The target is a DUF4296 domain-containing protein from Ignavibacteria.

Target sequence: MKPVKKDSKIILCSLILLFFSLSCNKNKLSEDVAVKVYVEKIVVEEKYATQPDSIVFYKSKIFSKYNTSEEALKLFMYDLGFKSEFWNNFFKKADEYLIQLKKDRVID

Starting nanobody, numbered sequentially along the chain: QVKLEESGGGLVQAGGSLRLSCAASGRTSSIDRMGWFRQTPGKERELVAAISLGNGETHYADSVKGRFTISRDNAKSTVYLQMNSLKPEDTAVYYCAALDIETIHIYWGPGTQVTVSS

Co-folded model of the target and the binder:
Amino acid sequence: MKPVKKDSKIILCSLILLFFSLSCNKNKLSEDVAVKVYVEKIVVEEKYATQPDSIVFYKSKIFSKYNTSEEALKLFMYDLGFKSEFWNNFFKKADEYLIQLKKDRVID
Amino acid sequence: QVKLEESGGGLVQAGGSLRLSCAASGRTSSIDRMGWFRQTPGKERELVAAISLGNGETHYADSVKGRFTISRDNAKSTVYLQMNSLKPEDTAVYYCAALDIETIHIYWGPGTQVTVSS
């Protein structure tokens, strides 16, 4: 008789869906936030190119500031490469943000 | 740490073909995706074609579908763009790009000029 195995499979599927939903919510990165995180990350890496401990420290500050993670940015960047409109929009917004940071004298 | 070098650009008549190559050198082990962008003066750079080095999945801009084919040689860390049925509007500087997924960094080549004459 197999009803317990059926019940276990149903429960497991429900837990997997709930876990996946929670992971997606926690790790999902909006395009606008991803632009800012990516640009600020590159700026930190350039500014502190000879100081790897500073790169690690300031990158962690960026992720905390935007309530996100390196893994969320990786997932976003991975998905971006298959959608040509998003690549064009991403680079446009990234360039605009970098220009704004220079205008506001946050960076050189 | 990653250098990209494009080749195969040049002048061609409309209707003709060109094959672009992009070789990646340096720390290429975490390069997950490569692609081609193009830019004309006064316009923003646009994606032309991309390929996943992991599973081979491809993407194309609508303007090049059916005419351009991206392919890879993972052993050489090289991607190719076969451009057929070229049109004057395909005239641009073509840039190779590579995504390093471990460092979350996009590398760009210096670009190669493609000119399609009427």

All structures and changes in binding described here are computed predictions, not measurements.

What happens with I104->M in the binder's CDR3? I104 lies against the target's K41, E70, L73, K74 and M77, and makes a backbone hydrogen bond to K41.

Prediction: The variant ranks lower, and the start remains the working design. No reliable binding arrangement emerges. Methionine is also hydrophobic, but its longer, flexible chain may fit this site less well.

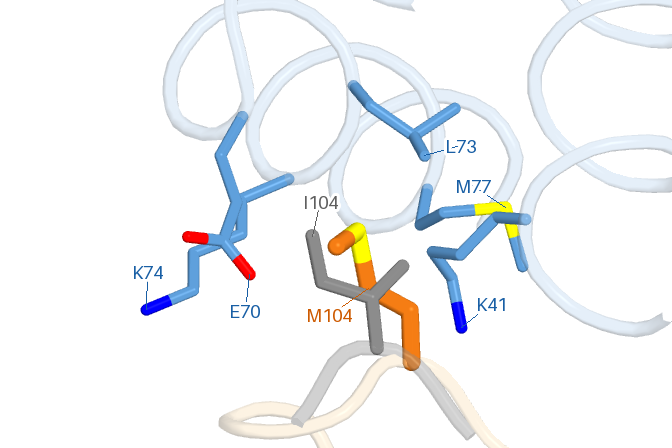
I104->M beside target K41, E70, L73, K74 and M77, with the old side chain gray, the new one orange and target residues blue. Throughout, dashed lines are the polar contacts of just the one model drawn; the discussion ignores those that don't recur across predictions.

How does the binder fare with I104->F and R33->H together? R33, in CDR1, touches the target's Y78, G81 and F82 and hydrogen-bonds to the Y78 backbone.

Prediction: The pair is predicted to weaken binding greatly, and the binder's placement becomes uncertain. A ring may crowd position 104, or histidine may lack arginine's reach; this step cannot separate the two.

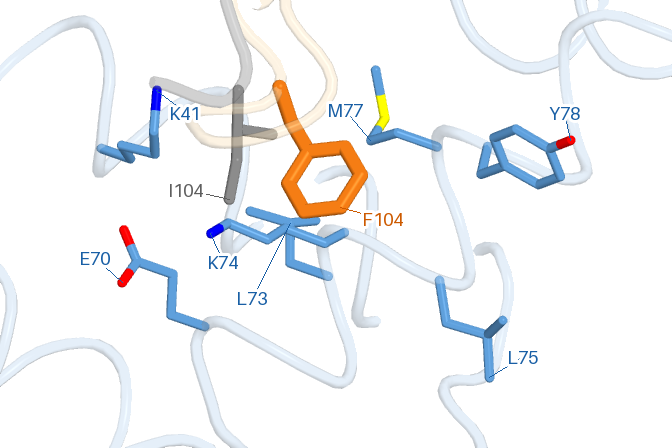
I104->F, laid onto the earlier design's pose, near target K41, L73, K74 and M77.

What about I104->W alone, at the same site beside the target's L73, K74 and M77?

Prediction: It ranks far lower, again without a dependable pose. Following methionine and phenylalanine, this suggests that there is little room here for anything larger than isoleucine.

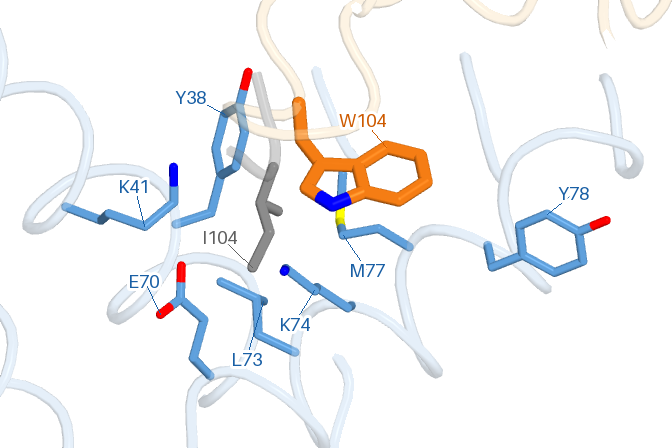
I104->W among target K41, E70, L73, K74 and M77.

What does G35->F do in CDR1? The binder's glycine has no side chain and makes no lasting contact with the target.

Prediction: It is predicted to strengthen binding greatly, and the variant becomes the working design. F35 rests on the target's W87, which binder F37 no longer touches. Binder R33 gains a hydrogen bond to the target's G81 backbone and binder R45 a salt bridge to target D95, while I104 stops packing against target K41. The new ring probably fills empty space next to the tryptophan, burying nonpolar surface.

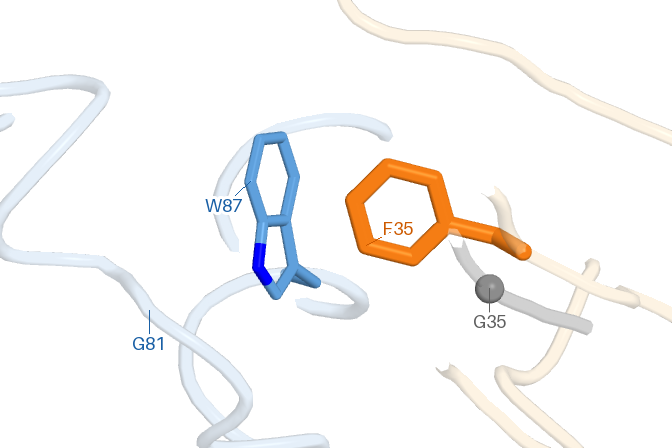
G35->F with target G81 and W87.

How does D32->E compare? This CDR1 aspartate only grazes the target's Y78.

Prediction: The replacement ranks lower and is dropped. E32 also just grazes Y78, while binder R33 now touches target G81 and binder H59 hydrogen-bonds to target S84. These contacts do not explain the decline.

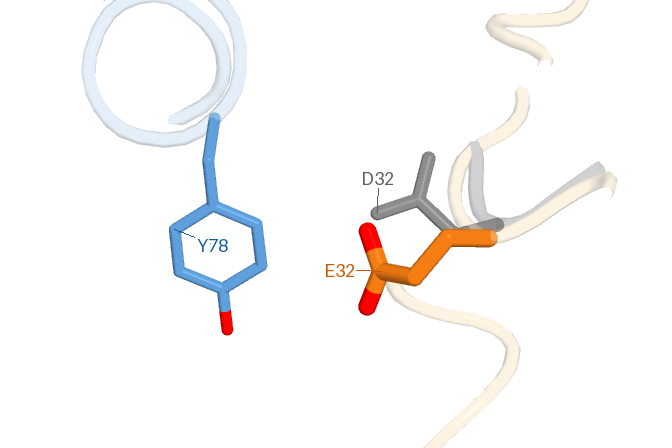
D32->E beside target Y78.

Suppose D32->S and F35->S are made together, where the binder brushes the target's Y78 and leans on its W87. What follows?

Prediction: The combination is predicted to be very damaging, and no trustworthy pose is found. Losing the ring against W87 is a plausible cause, though position 32 may contribute.

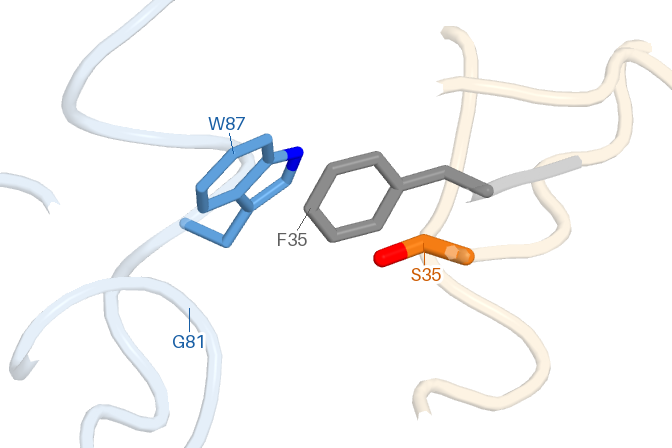
F35->S with target G81 and W87.

What is the effect of I106->L in CDR3? I106 touches the target's Y38, M77, W87 and F91, with a backbone hydrogen bond to Y38.

Prediction: The variant ranks far lower. L106 keeps the hydrogen bond but packs only against F91, and binder I101 loses target K74. Leucine branches farther from the backbone than isoleucine, a shape that may sit poorly here.

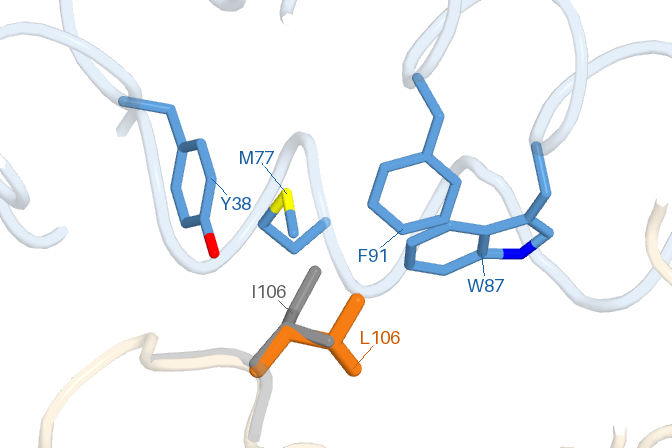
I106->L among target Y38, M77, W87 and F91.

What comes of R33->G? In the working design, R33 hydrogen-bonds to the target's G81 backbone and lies against F82.

Prediction: Binding is predicted to weaken sharply. G33 makes no stable contact, and binder E57 also leaves target F82. Arginine probably serves this loop both as a hydrogen-bond donor and as a packing surface, and glycine's side chain position offers neither.

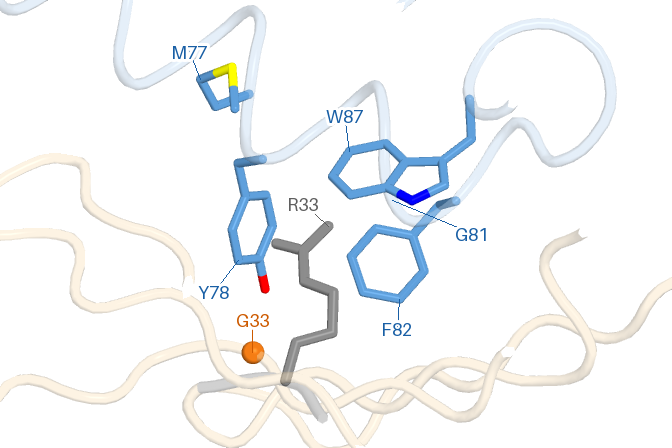
R33->G near target Y78, G81 and F82.

How does I51->L fare in CDR2, where the binder's isoleucine has only marginal contact with the target's F82?

Prediction: It ranks lower and is not kept. L51 is just as marginal, but binder I106 loses target W87. The effect may be indirect, passing through the nanobody's own packing.

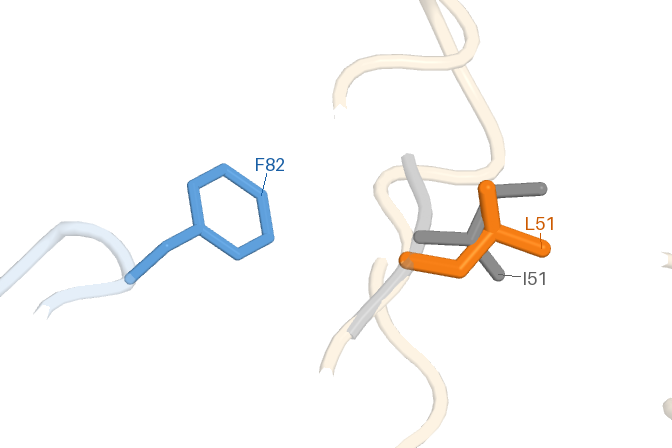
I51->L beside target F82.

What if R33->Y is paired with E57->Y in CDR2? Both binder residues touch the target's F82, and R33 also hydrogen-bonds to the G81 backbone.

Prediction: The pair ranks far lower. Y33 touches G81 without the hydrogen bond and Y57 makes no lasting contact, although binder H59 gains a hydrogen bond to target S84. Neither ring settles on F82, which may account for the loss, but their shares are unknown.

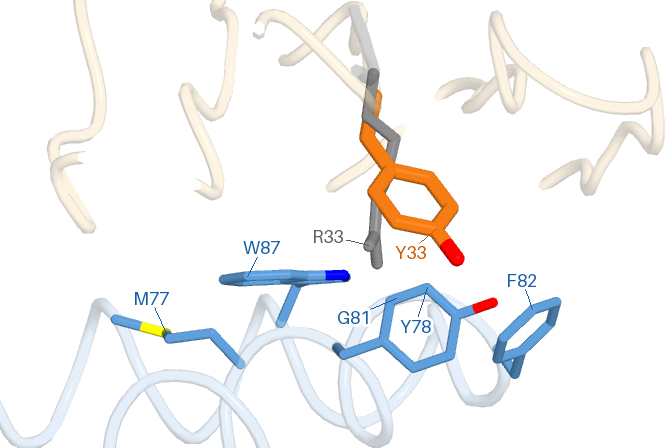
R33->Y near target Y78, G81 and F82.

What does I106->V do to the binder, at the position that meets the target's Y38, M77, W87 and F91?

Prediction: It is predicted to be advantageous and joins F35 in the working design. V106 keeps the backbone hydrogen bond to Y38 and packs only against F91. Leucine made the same contacts, so these cannot explain the opposite outcomes. Perhaps valine's compact shape, branched near the backbone like isoleucine, seats the loop better.

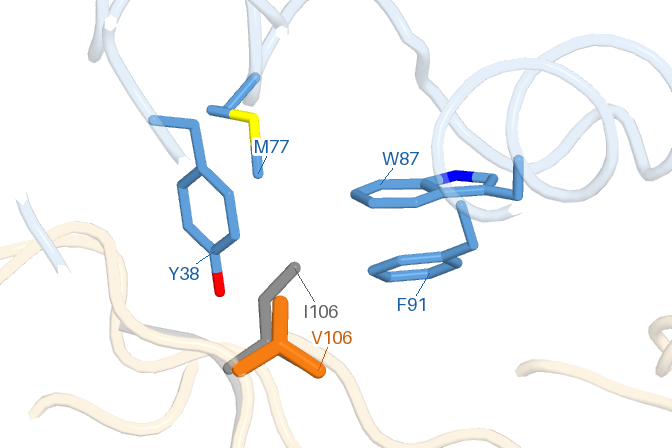
I106->V among target Y38, M77, W87 and F91.

How does the binder respond to I104->D? I104 currently touches the target's E70, L73, K74 and M77, and retains its backbone hydrogen bond to K41.

Prediction: This ranks far lower, leaving the pose unresolved. Despite the nearby lysines, a carboxylate is probably costly to bury against L73 and M77, and E70 may repel it.

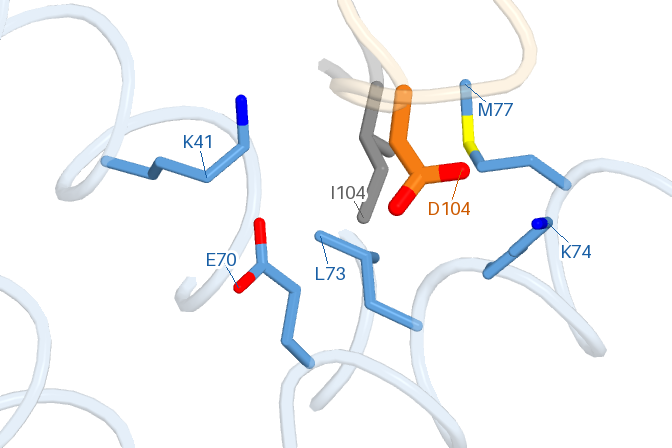
I104->D among target K41, E70, L73, K74 and M77.

What do I101->L and H105->R do together in CDR3? I101 touches the target's K74 and Y78, while H105 lies against its I42 and hydrogen-bonds to E45.

Prediction: The pair ranks higher, and both replacements enter the working design. L101 keeps only Y78. R105 stays against I42 and forms salt bridges with target E45 and E46. Binder L99 picks up target M77 as I104 lets it go. A long, positive side chain plausibly suits the neighbouring glutamates, but the gain belongs to the pair.

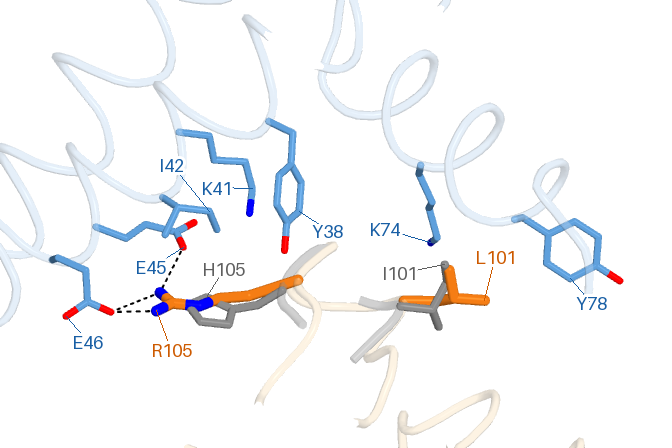
H105->R and I101->L with target I42, E45, E46, K74 and Y78.

What about R33->I? The binder's arginine now hydrogen-bonds to the target backbone at Y78 and G81, and rests on F82.

Prediction: The replacement is predicted to weaken binding. I33 touches G81 and F82, and binder H59 gains a hydrogen bond to target S84, but arginine's bonds are gone. Nonpolar packing seems only a partial substitute, which would fit the steeper fall with glycine.

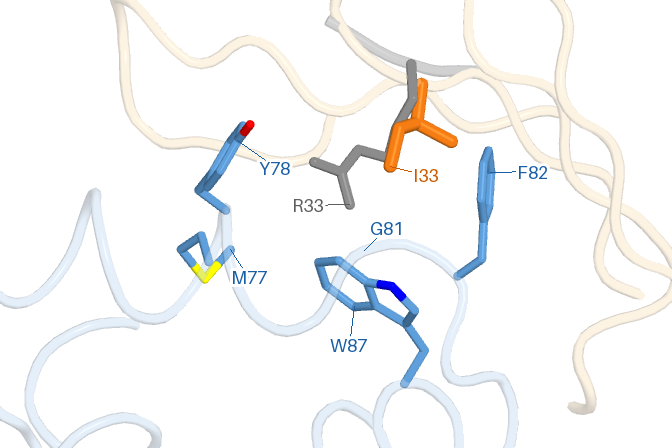
R33->I near target Y78, G81 and F82.

What happens with I104->A, where the binder touches the target's E70, L73 and K74 and makes a backbone hydrogen bond to K41?

Prediction: It is predicted to be tolerated, ranking about level, and the working design keeps isoleucine. A104 holds the hydrogen bond and still touches L73 and K74, while binder E102 gains a backbone hydrogen bond to target K74. The site apparently needs little bulk, provided the residue is nonpolar and leaves the backbone in place.

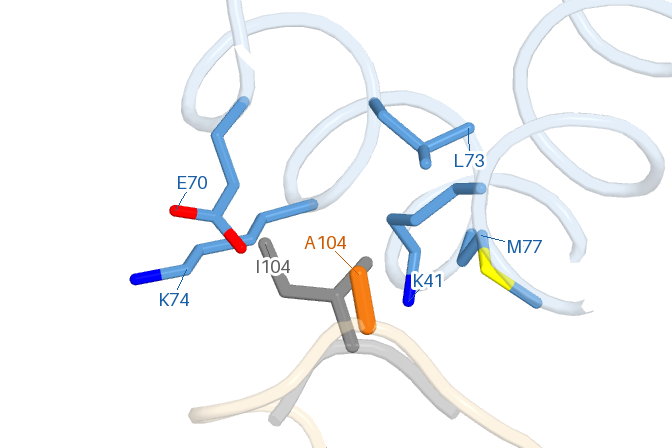
I104->A among target K41, E70, L73, K74 and M77.

How does R105->K compare? The binder's arginine lies against the target's I42 and pairs with its E45 and E46.

Prediction: Lysine ranks lower. It keeps I42 but loses the salt bridges, and binder L99 loses target M77. Positive charge alone seems insufficient; arginine's longer reach and broad, forked tip probably let it engage both glutamates.

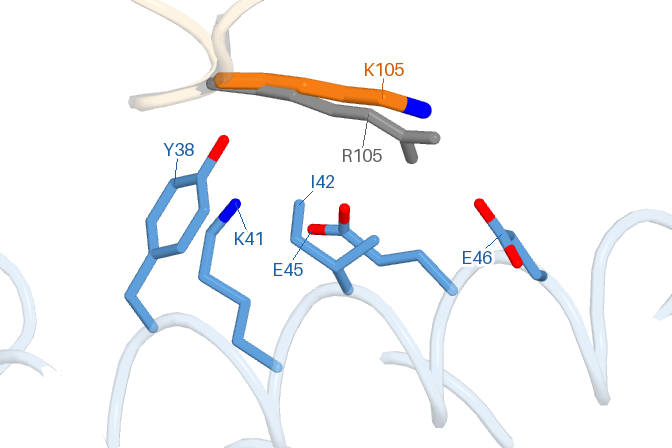
R105->K with target I42, E45 and E46.

What follows from R33->Q with F35->G? R33 hydrogen-bonds to the target's Y78 and G81 backbone and touches F82, while F35 rests on its W87.

Prediction: The pair is predicted to be damaging. Q33 touches G81 and F82 and hydrogen-bonds to the F82 backbone, which residue G35 merely brushes. Binder F37 moves against target F82 and W87, and D32 against target Y78. Meanwhile binder S52 and H59 lose F82, and L99 loses W87. This rearrangement may partly offset the missing ring, but neither replacement can be judged alone.

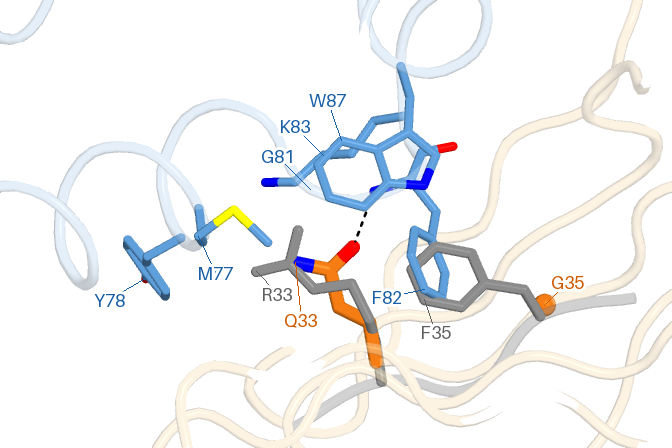
R33->Q and F35->G near target Y78, G81, F82 and W87.

What is the effect of T103->R in CDR3? The threonine's only link to the target is a backbone hydrogen bond to K41.

Prediction: The ranking is essentially unchanged, and threonine stays. R103 makes the same bond and adds nothing, probably because its side chain points away from the target.

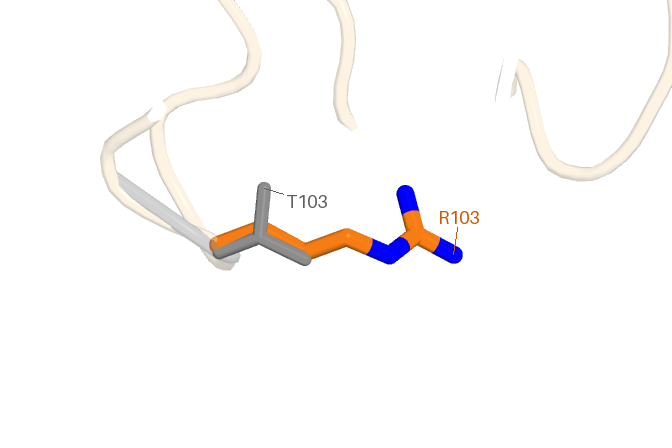
T103->R, with no target residue close enough to be drawn.

How do R33->L and F35->T fare together? They replace the binder's arginine at the target's Y78, G81 and F82, and its ring against W87.

Prediction: The variant ranks far lower. L33 touches all those neighbours of arginine but makes no hydrogen bonds, and T35 only skims G81 and W87. Binder F37 trades target F91 for W87, and binder E44 loses its packing and salt bridge with target K92. New contacts from binder R45 to target N88 and binder L47 to target F82 apparently cannot compensate. Either replacement could be responsible.

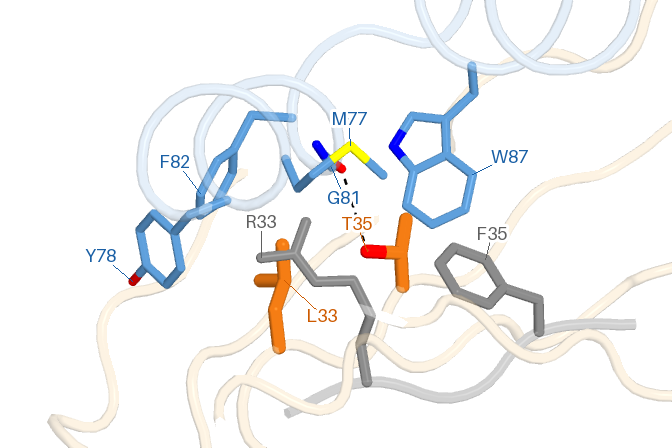
R33->L and F35->T near target Y78, G81, F82 and W87.

The best design overall carries G35->F, I101->L, H105->R and I106->V. It ranks far higher than the start, and its interface is predicted with confidence.

Final sequence: QVKLEESGGGLVQAGGSLRLSCAASGRTSSIDRMFWFRQTPGKERELVAAISLGNGETHYADSVKGRFTISRDNAKSTVYLQMNSLKPEDTAVYYCAALDLETIRVYWGPGTQVTVSS

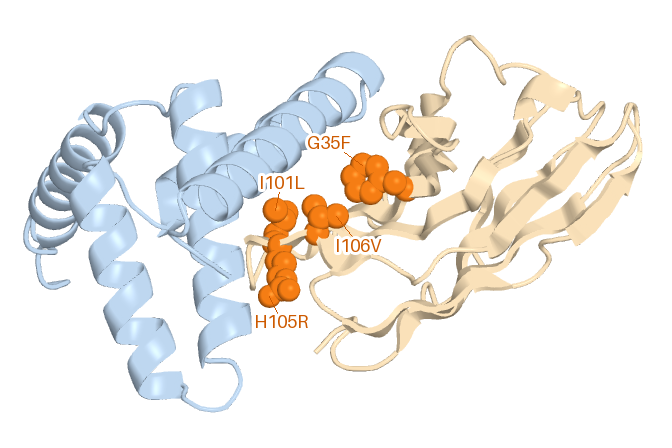
The whole final complex, with the target pale blue, the binder pale orange and side chains that differ from the start as orange spheres.

For this target, the predictions favor a binder that covers the exposed aromatic side chains. Phenylalanine at binder position 35, against target W87, gives the largest isolated gain. Binder F37, V106 and W108 meet target F91, L99 meets target M77 and W87, and CDR2 lies against target F82. At 106, compact valine is preferred to isoleucine, and leucine is strongly disfavored.

Around this nonpolar centre, the predictions favor arginine at 33, for the target backbone at Y78 and G81, and at 105, for target E45 and E46. Framework E44 and R45 pair with target K92 and D95, though neither was varied. CDR3 also makes backbone hydrogen bonds to target Y38 and K41. There, position 103 accepts threonine or arginine, while 104 does best with a modest nonpolar residue, isoleucine or alanine.

The changes to avoid, on these predictions, are long, aromatic or acidic side chains at 104, removing the ring at 35, and replacing either key arginine. Even conservative swaps at the margins, such as D32->E and I51->L, are predicted to weaken binding.